# Fitting a nanobody to the loops of a RidA protein

The site on this bacterial RidA family protein poses a mixed chemical problem. Its loops place oily side chains beside charged ones and beside glycines, which offer only backbone. A binder has to cover the oily surface while leaving polar groups with partners.

Target: MSDDNPGGRGVSRVNVEGLGRLPVFSHATLAGDLVFVSGTLGTLPGGFELAPGGMGGQTRQTLENIQAILEAAGVGLPDVVKVSVYVTDMSAFREMNEAYAAFFPSEPPARITLEVAGLALGALVEIECVAAKR

Starting nanobody: EVQLVESGGGLVQPGGSLTLSCAASGFTFSDSFLAWYRQAPGKKRELVAGVNNDGSTNYMDSVKGRFTISRDNAKNSVYLQMNSLRAEDTAVYYCAAVTIDGGFKRYWGQGTLVTVSS

Modelled complex:
Amino acid sequence: MSDDNPGGRGVSRVNVEGLGRLPVFSHATLAGDLVFVSGTLGTLPGGFELAPGGMGGQTRQTLENIQAILEAAGVGLPDVVKVSVYVTDMSAFREMNEAYAAFFPSEPPARITLEVAGLALGALVEIECVAAKR
Amino acid sequence: EVQLVESGGGLVQPGGSLTLSCAASGFTFSDSFLAWYRQAPGKKRELVAGVNNDGSTNYMDSVKGRFTISRDNAKNSVYLQMNSLRAEDTAVYYCAAVTIDGGFKRYWGQGTLVTVSS
Repeated sequence: MSDDNPGGRGVSRVNVEGLGRLPVFSHATLAGDLVFVSGTLGTLPGGFELAPGGMGGQTRQTLENIQAILEAAGVGLPDVVKVSVYVTDMSAFREMNEAYAAFFPSEPPARITLEVAGLALGALVEIECVAAKR
Repeated sequence: EVQLVESGGGLVQPGGSLTLSCAASGFTFSDSFLAWYRQAPGKKRELVAGVNNDGSTNYMDSVKGRFTISRDNAKNSVYLQMNSLRAEDTAVYYCAAVTIDGGFKRYWGQGTLVTVSS
């Protein structure tokens, strides 16, 4: 990660090389002590291929991608305070939740989970989060 | 409508070279991720190389150092330079784009056959 200009209006942008992106969004933005991570899909490194393994596989890859974004922003998963999870099929909630729990083994952040009509690339899950710098 | 049209496939001997071209239309090319995939008989389609809107690239391990993806935003074209070709590179090669136009979807060309054989 290159050092963005921290002296501007107090908003910095973080993008991770190797994670798929389009120019209409940044992987994360930083404002004051808060890190806002964009809706993230379970894409494999190098492009926009979704990870295999259904809801569980995509959830694991999504959180790995989020972890990489947080690290590029100078924080980690323990710094996450709010998570929003969007799934296309709530009947797979247990599978999502089992994969999710491995990433927050103690003191989990606040969370909402919603079923949505559809996600980009036909994804099964999309996750966004907010983290607080220490 | 999104269109991706590949050209440049053909028969080539091992160790030879080919350049694949893909002409794109119907979407904002400069804002898109462009890629080449390939599918050998009996195998799954696999990502060969990709190039982001900022020019950064990714390659599958078996083609690193031999293949080069590039894009020309003025011509709405993406290219795959394939050098040091091997029999295992034989496949149908597909141009693909991921674009916000059309709802953040992946679009495919029709494919161009590359055969590496003596």

All structures and outcomes here come from computation, and none has been checked by experiment. Numbering is sequential along each chain. Replacements are always in the binder, and each variant is built on the current lead, initially the starting nanobody.

## Around target Phe48

Binder Val98 rests on target Phe48, and binder Ile100 grazes target Leu22 and Val24. Would V98A with I100F be preferred over the current lead?

Prediction: No, the lead is expected to bind far better. The variant cannot be placed reliably, so contacts offer no explanation.

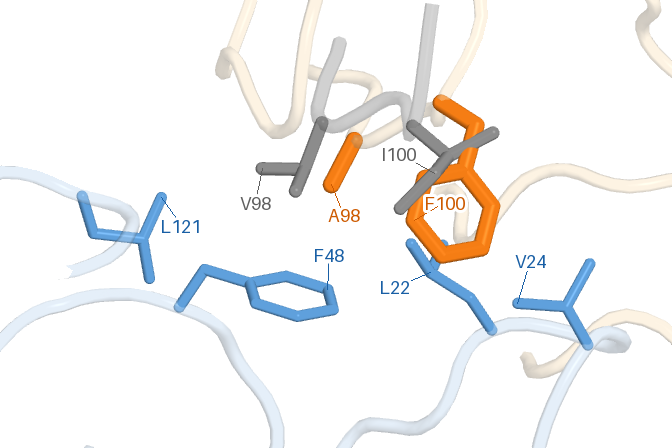
V98A and I100F near target Leu22, Val24 and Phe48, with old side chains gray, new ones orange and target residues blue. Each close-up shows one of several predicted models, with close polar atoms joined by dashes; the text goes by what most predictions agree on, which may be fewer bonds.

Binder Phe33 lies against target Gly47 and Phe48, while binder Asn58 hydrogen-bonds to the target's Gly46 backbone. Gain, loss or no change from F33W with N58T?

Prediction: Essentially no change, so the lead stays. Both new residues keep the packing, but Thr58 lacks the hydrogen bond. That bond may matter little, or the replacements may offset each other.

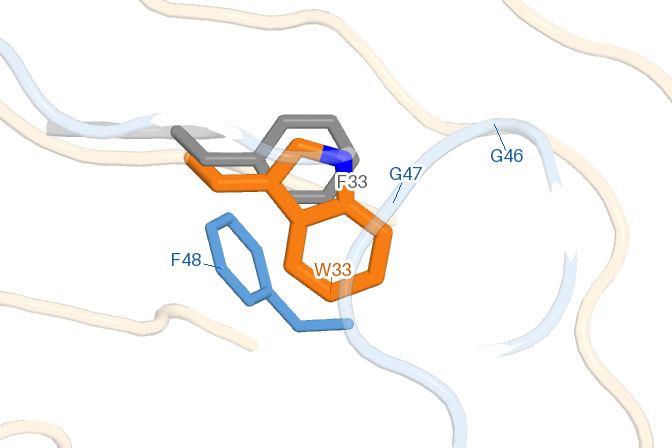
F33W beside target Gly47 and Phe48.

Binder Asn52 only brushes target Arg21, while binder Phe33 covers target Gly47 and Phe48. How does F33Y with N52Y compare with the current lead?

Prediction: It probably outperforms the lead, and both replacements carry forward. Tyr33 keeps its partners, Tyr52 meets target Gly20 and hydrogen-bonds to the Gly47 backbone, and binder Phe104 reaches target Phe25. Tyrosine plausibly suits glycines, whose exposed backbone accepts both ring and hydroxyl.

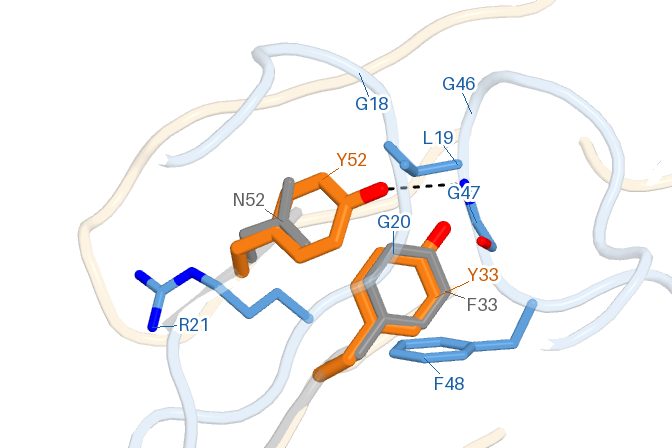
F33Y and N52Y among target Gly20, Gly47 and Phe48.

Binder Ser32 skims target Leu22, and binder Val98 touches target Phe48. Would S32A with V98I be preferred?

Prediction: Yes, it is expected to bind better and becomes the lead. Ala32 has no lasting contact, while Ile98 spans target Phe48 and Leu121. Binder Tyr52 gains target Phe48, and binder Ile100 gains target Pro23. Fuller hydrophobic packing may help, though neither replacement is tried alone.

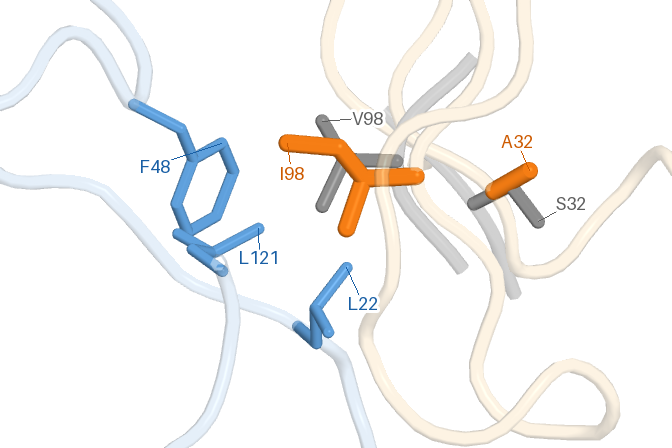
S32A and V98I near target Leu22, Phe48 and Leu121.

Binder Tyr33 sits on target Gly47 and Phe48, and binder Lys105 scarcely reaches target Leu121. Gain, loss or no change from Y33M with K105W?

Prediction: A large loss. Met33 adds target Gly20 and Leu22, while Trp105 stays marginal. Binder Tyr52 shifts its hydrogen bond to target Gly46, and binder Asp54 loses its salt bridge to target Arg21, suggesting an unfavorable repositioning.

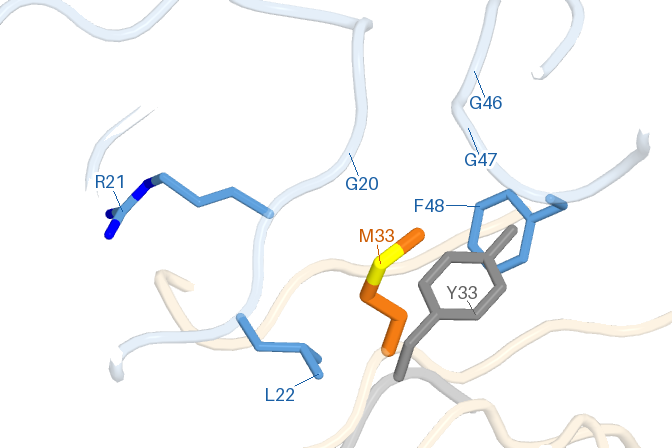
Y33M among target Gly20, Leu22, Gly47 and Phe48.

## CDR2 and CDR3 across the loops

Binder Tyr52 contacts target Gly20, Arg21, Gly47 and Phe48, and binder Asp54 pairs with that arginine. How does Y52D with D54Y compare?

Prediction: It probably underperforms the lead. Asp52 hardly reaches target Arg21, and Tyr54 leans on target Arg21 and Pro23. The salt bridge goes, as does binder Ser56's hydrogen bond to the arginine. Ring and charge apparently cannot trade places.

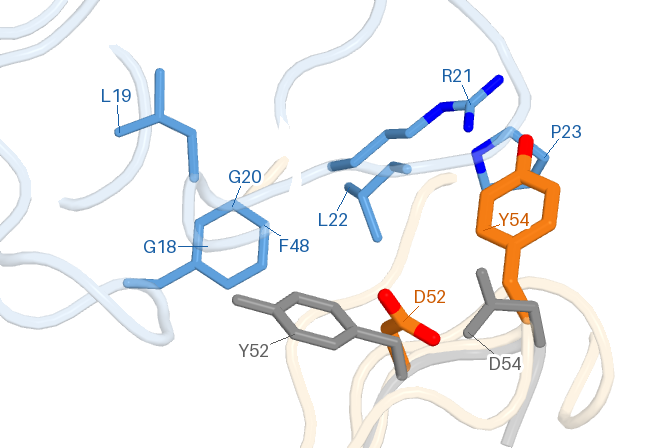
Y52D and D54Y around target Gly20, Arg21 and Pro23.

Binder Ile98 touches target Phe48 and Leu121. Binder Phe104 covers target Leu22 and Ala120 and hydrogen-bonds, backbone to backbone, with target Leu121. Would I98M with F104M be preferred?

Prediction: No, the lead is expected to bind better. The methionines keep the packing and Met98 adds target Leu22, but the backbone bond disappears, along with contacts from binder Ser56 and Ile100. Flexible chains may brace CDR3 less well.

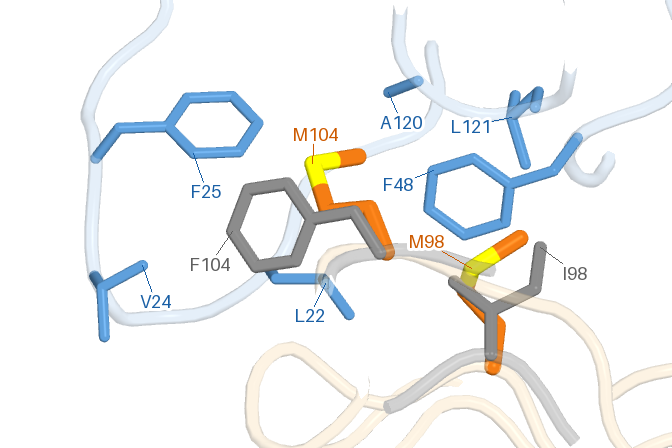
I98M and F104M among target Leu22, Phe48, Ala120 and Leu121.

Gain, loss or no change from F104W alone, which enlarges the ring lying on target Leu22 and Ala120?

Prediction: Loss. Trp104 keeps the backbone bond and adds target Phe25 and Phe48, yet binder Asp54 and Ser56 lose their bonds to target Arg21. The extra bulk may tilt the binder at CDR2's expense.

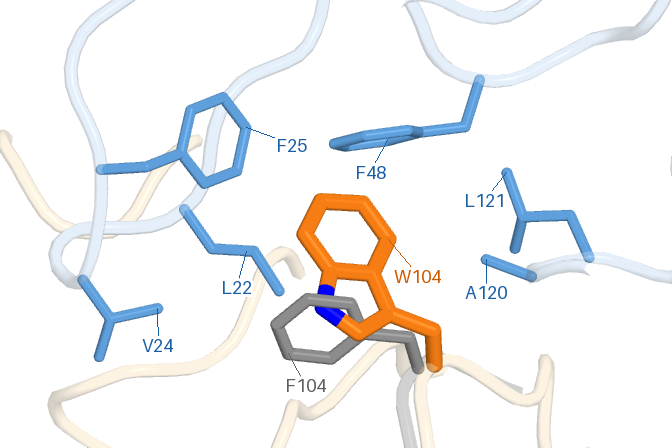
F104W near target Leu22, Phe25, Phe48 and Ala120.

Binder Tyr52 spans the target's Gly20 and Gly47 loops, and binder Phe104 meets target Leu22 and Ala120. How does Y52N with F104M compare?

Prediction: It probably underperforms the lead. Met104 retains both packing and backbone bond this time. Asn52 only hydrogen-bonds to the target's Gly46 backbone, and binder Ser56 releases target Arg21. Either missing ring could contribute.

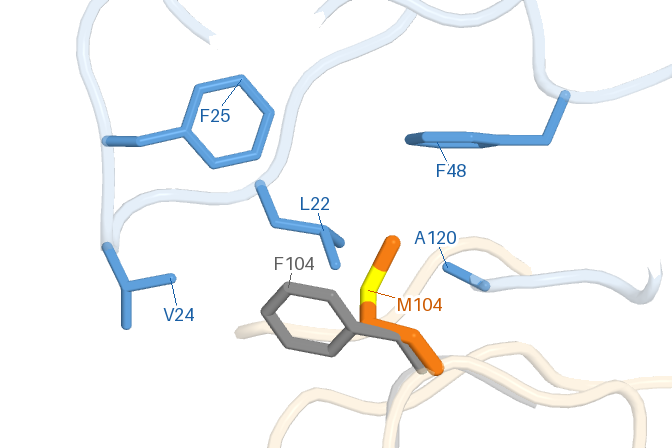
F104M beside target Leu22, Val24 and Ala120.

Would Y52N alone, removing the ring that rests on target Gly20, Arg21 and Phe48, be preferred?

Prediction: No, modelled binding favors the lead. Asn52 hydrogen-bonds to the backbone of target Arg21 and Gly46, but the packing and binder Ser56's bond vanish. This isolates Tyr52's value and suggests that polar contacts cannot replace its ring.

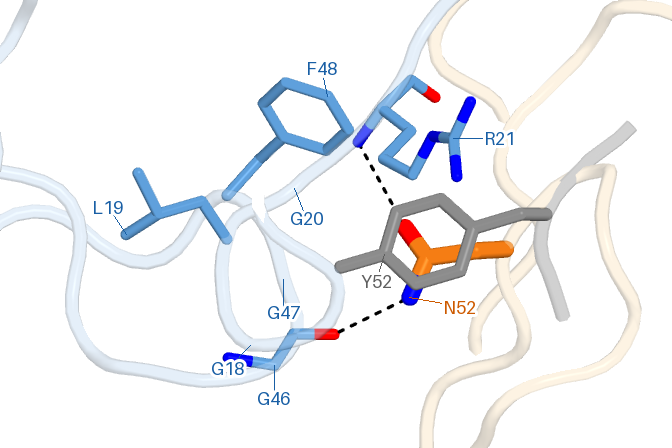
Y52N among target Gly20, Arg21, Gly46 and Phe48.

Binder Asn53 rests on target Pro23. Gain, loss or no change from N53H?

Prediction: Gain, and this variant becomes the lead. His53 lies along target Arg21, Leu22 and Pro23. Its flat, polar ring probably covers this partly oily stretch better than a small amide does.

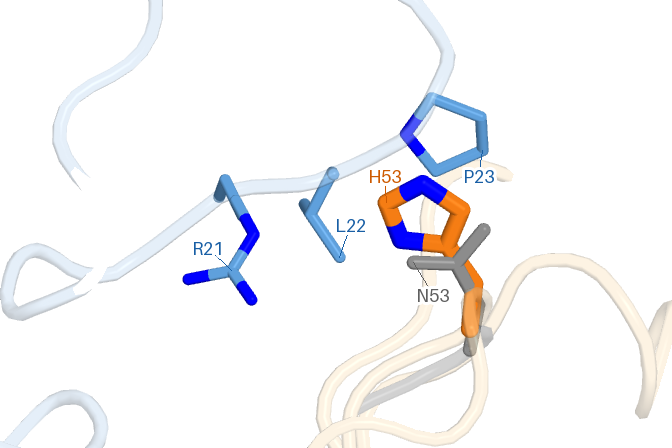
N53H against target Arg21, Leu22 and Pro23.

Binder Tyr52 bridges the target's Gly20 and Gly47 loops, and binder Ser56 hydrogen-bonds to target Arg21. How does Y52S with S56D compare?

Prediction: It probably falls far below the lead. Ser52 merely grazes target Arg21. Asp56 forms a salt bridge with that arginine but approaches target Glu17. Lost packing and repulsion between acids may both outweigh the new pairing.

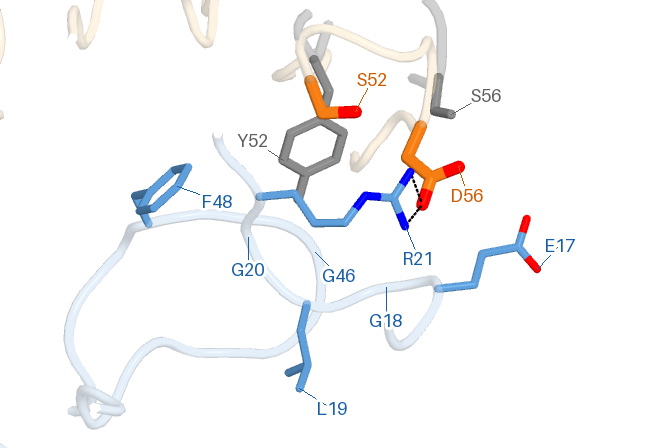
Y52S and S56D near target Glu17, Gly20 and Arg21.

## Along target Gly46 to Glu49

Binder Asn58 now simply rests on target Gly46. Would N58F be preferred?

Prediction: No, the lead is expected to bind better. Phe58 finds no additional partner, binder Tyr52 adds a hydrogen bond to target Gly46, and binder Tyr33 loses target Gly47. These small shifts do not clearly explain the loss.

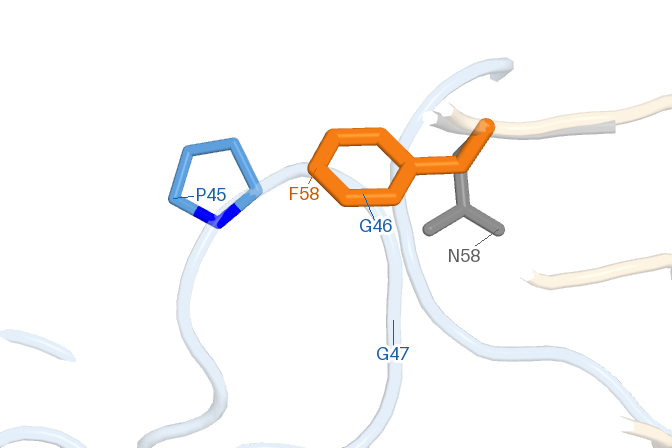
N58F beside target Pro45, Gly46 and Gly47.

Binder Asn58 touches target Gly46, and binder Phe104 now covers target Leu22, Val24 and Ala120. Gain, loss or no change from N58H with F104K?

Prediction: No appreciable change, and the lead stays. His58 adds packing and a hydrogen bond at the target's Gly47 backbone. Lys104 keeps target Ala120 and the Leu121 backbone bond but gives up Leu22 and Val24. A benefit and a cost may cancel.

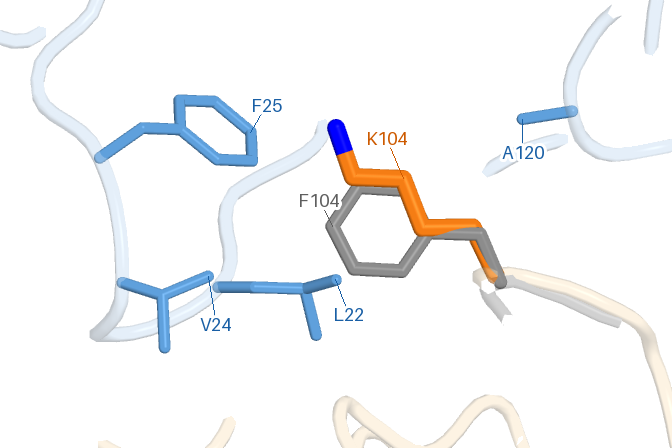
F104K near target Leu22, Val24 and Ala120.

Binder Tyr33 and Tyr52 both lie against target Gly47 and Phe48. How does Y33N with Y52D compare?

Prediction: It probably underperforms the lead by a wide margin. Asn33 touches target Phe48 and hydrogen-bonds to the Arg21 backbone, but Asp52 finds no stable partner. Binder Asp54, Ser56 and Asn58 also lose contacts, suggesting that the lead's aromatic packing helps seat CDR2.

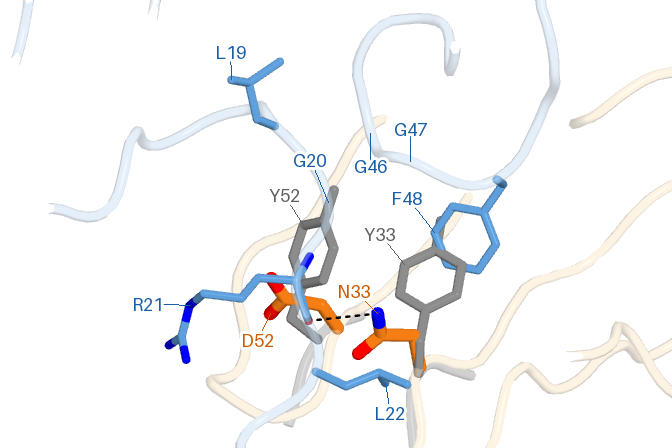
Y33N and Y52D among target Arg21, Gly47 and Phe48.

Binder Arg106 hydrogen-bonds to the target's Phe48 backbone and forms a salt bridge with target Glu49. Would R106P be preferred?

Prediction: No, the lead is expected to bind far better. Pro106 makes no lasting contact, and packing shifts at binder Tyr52, Ile98 and Phe104. Losing both polar links is a likely cause, and proline may also distort CDR3.

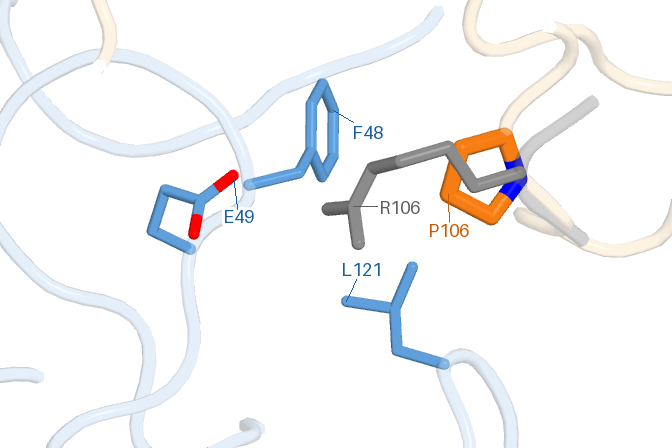
R106P near target Phe48, Glu49 and Leu121.

Binder His53 lines target Arg21 through Pro23, while binder Arg106 holds target Phe48 and Glu49. Gain, loss or no change from H53N with R106L?

Prediction: A large loss, with no reliable placement from which to read contacts. The variant undoes a favorable replacement and removes the arginine's charge, so both changes may contribute.

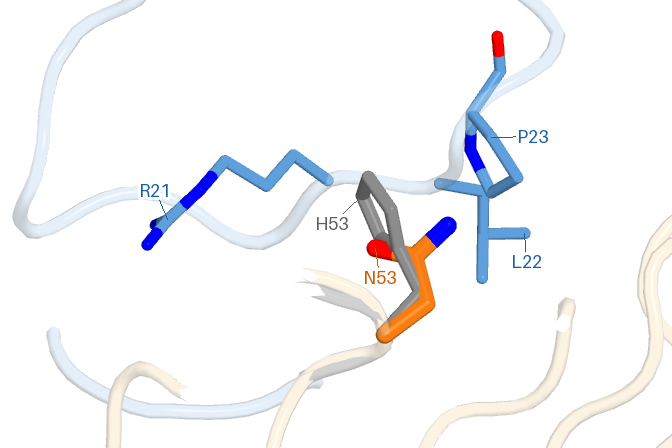
H53N near target Arg21, Leu22 and Pro23, with the variant laid onto the current lead's pose.

## The whole interface

The best design carries S32A, F33Y, N52Y, N53H and V98I. Its interface is modelled with confidence, and it is predicted to far outperform the starting nanobody.

Final sequence: EVQLVESGGGLVQPGGSLTLSCAASGFTFSDAYLAWYRQAPGKKRELVAGVYHDGSTNYMDSVKGRFTISRDNAKNSVYLQMNSLRAEDTAVYYCAAITIDGGFKRYWGQGTLVTVSS

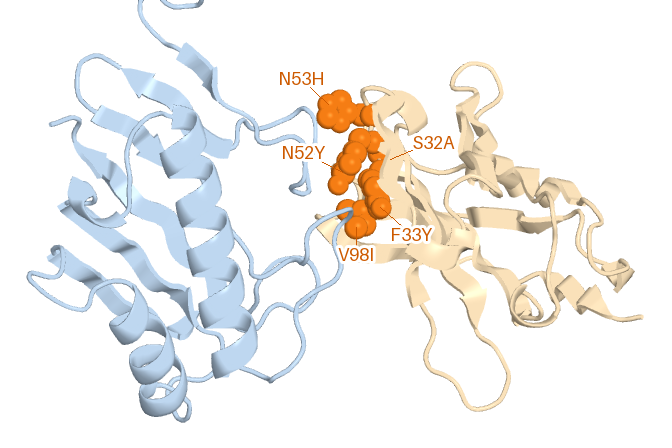
The final complex, with the target pale blue, the binder pale orange and side chains that differ from the start as orange spheres.

The predictions favor aromatic rings at binder positions 33 and 52 against target Gly47 and Phe48, with the clearest evidence for Tyr52. They favor binder His53 along target Arg21 to Pro23, and complementary polar groups on either side: binder Asp54 and Ser56 for target Arg21, and binder Arg106 and Tyr37 for target Glu49.

Binder Ile98, Ile100 and Phe104 supply the hydrophobic cover, although Ile98 arrives together with Ala32, and Lys104 is tolerated alongside His58. The predictions argue against small polar residues at binder position 52, phenylalanine at 58, tryptophan at 104 and removal of Arg106. They tend to favor added packing when the existing polar links survive.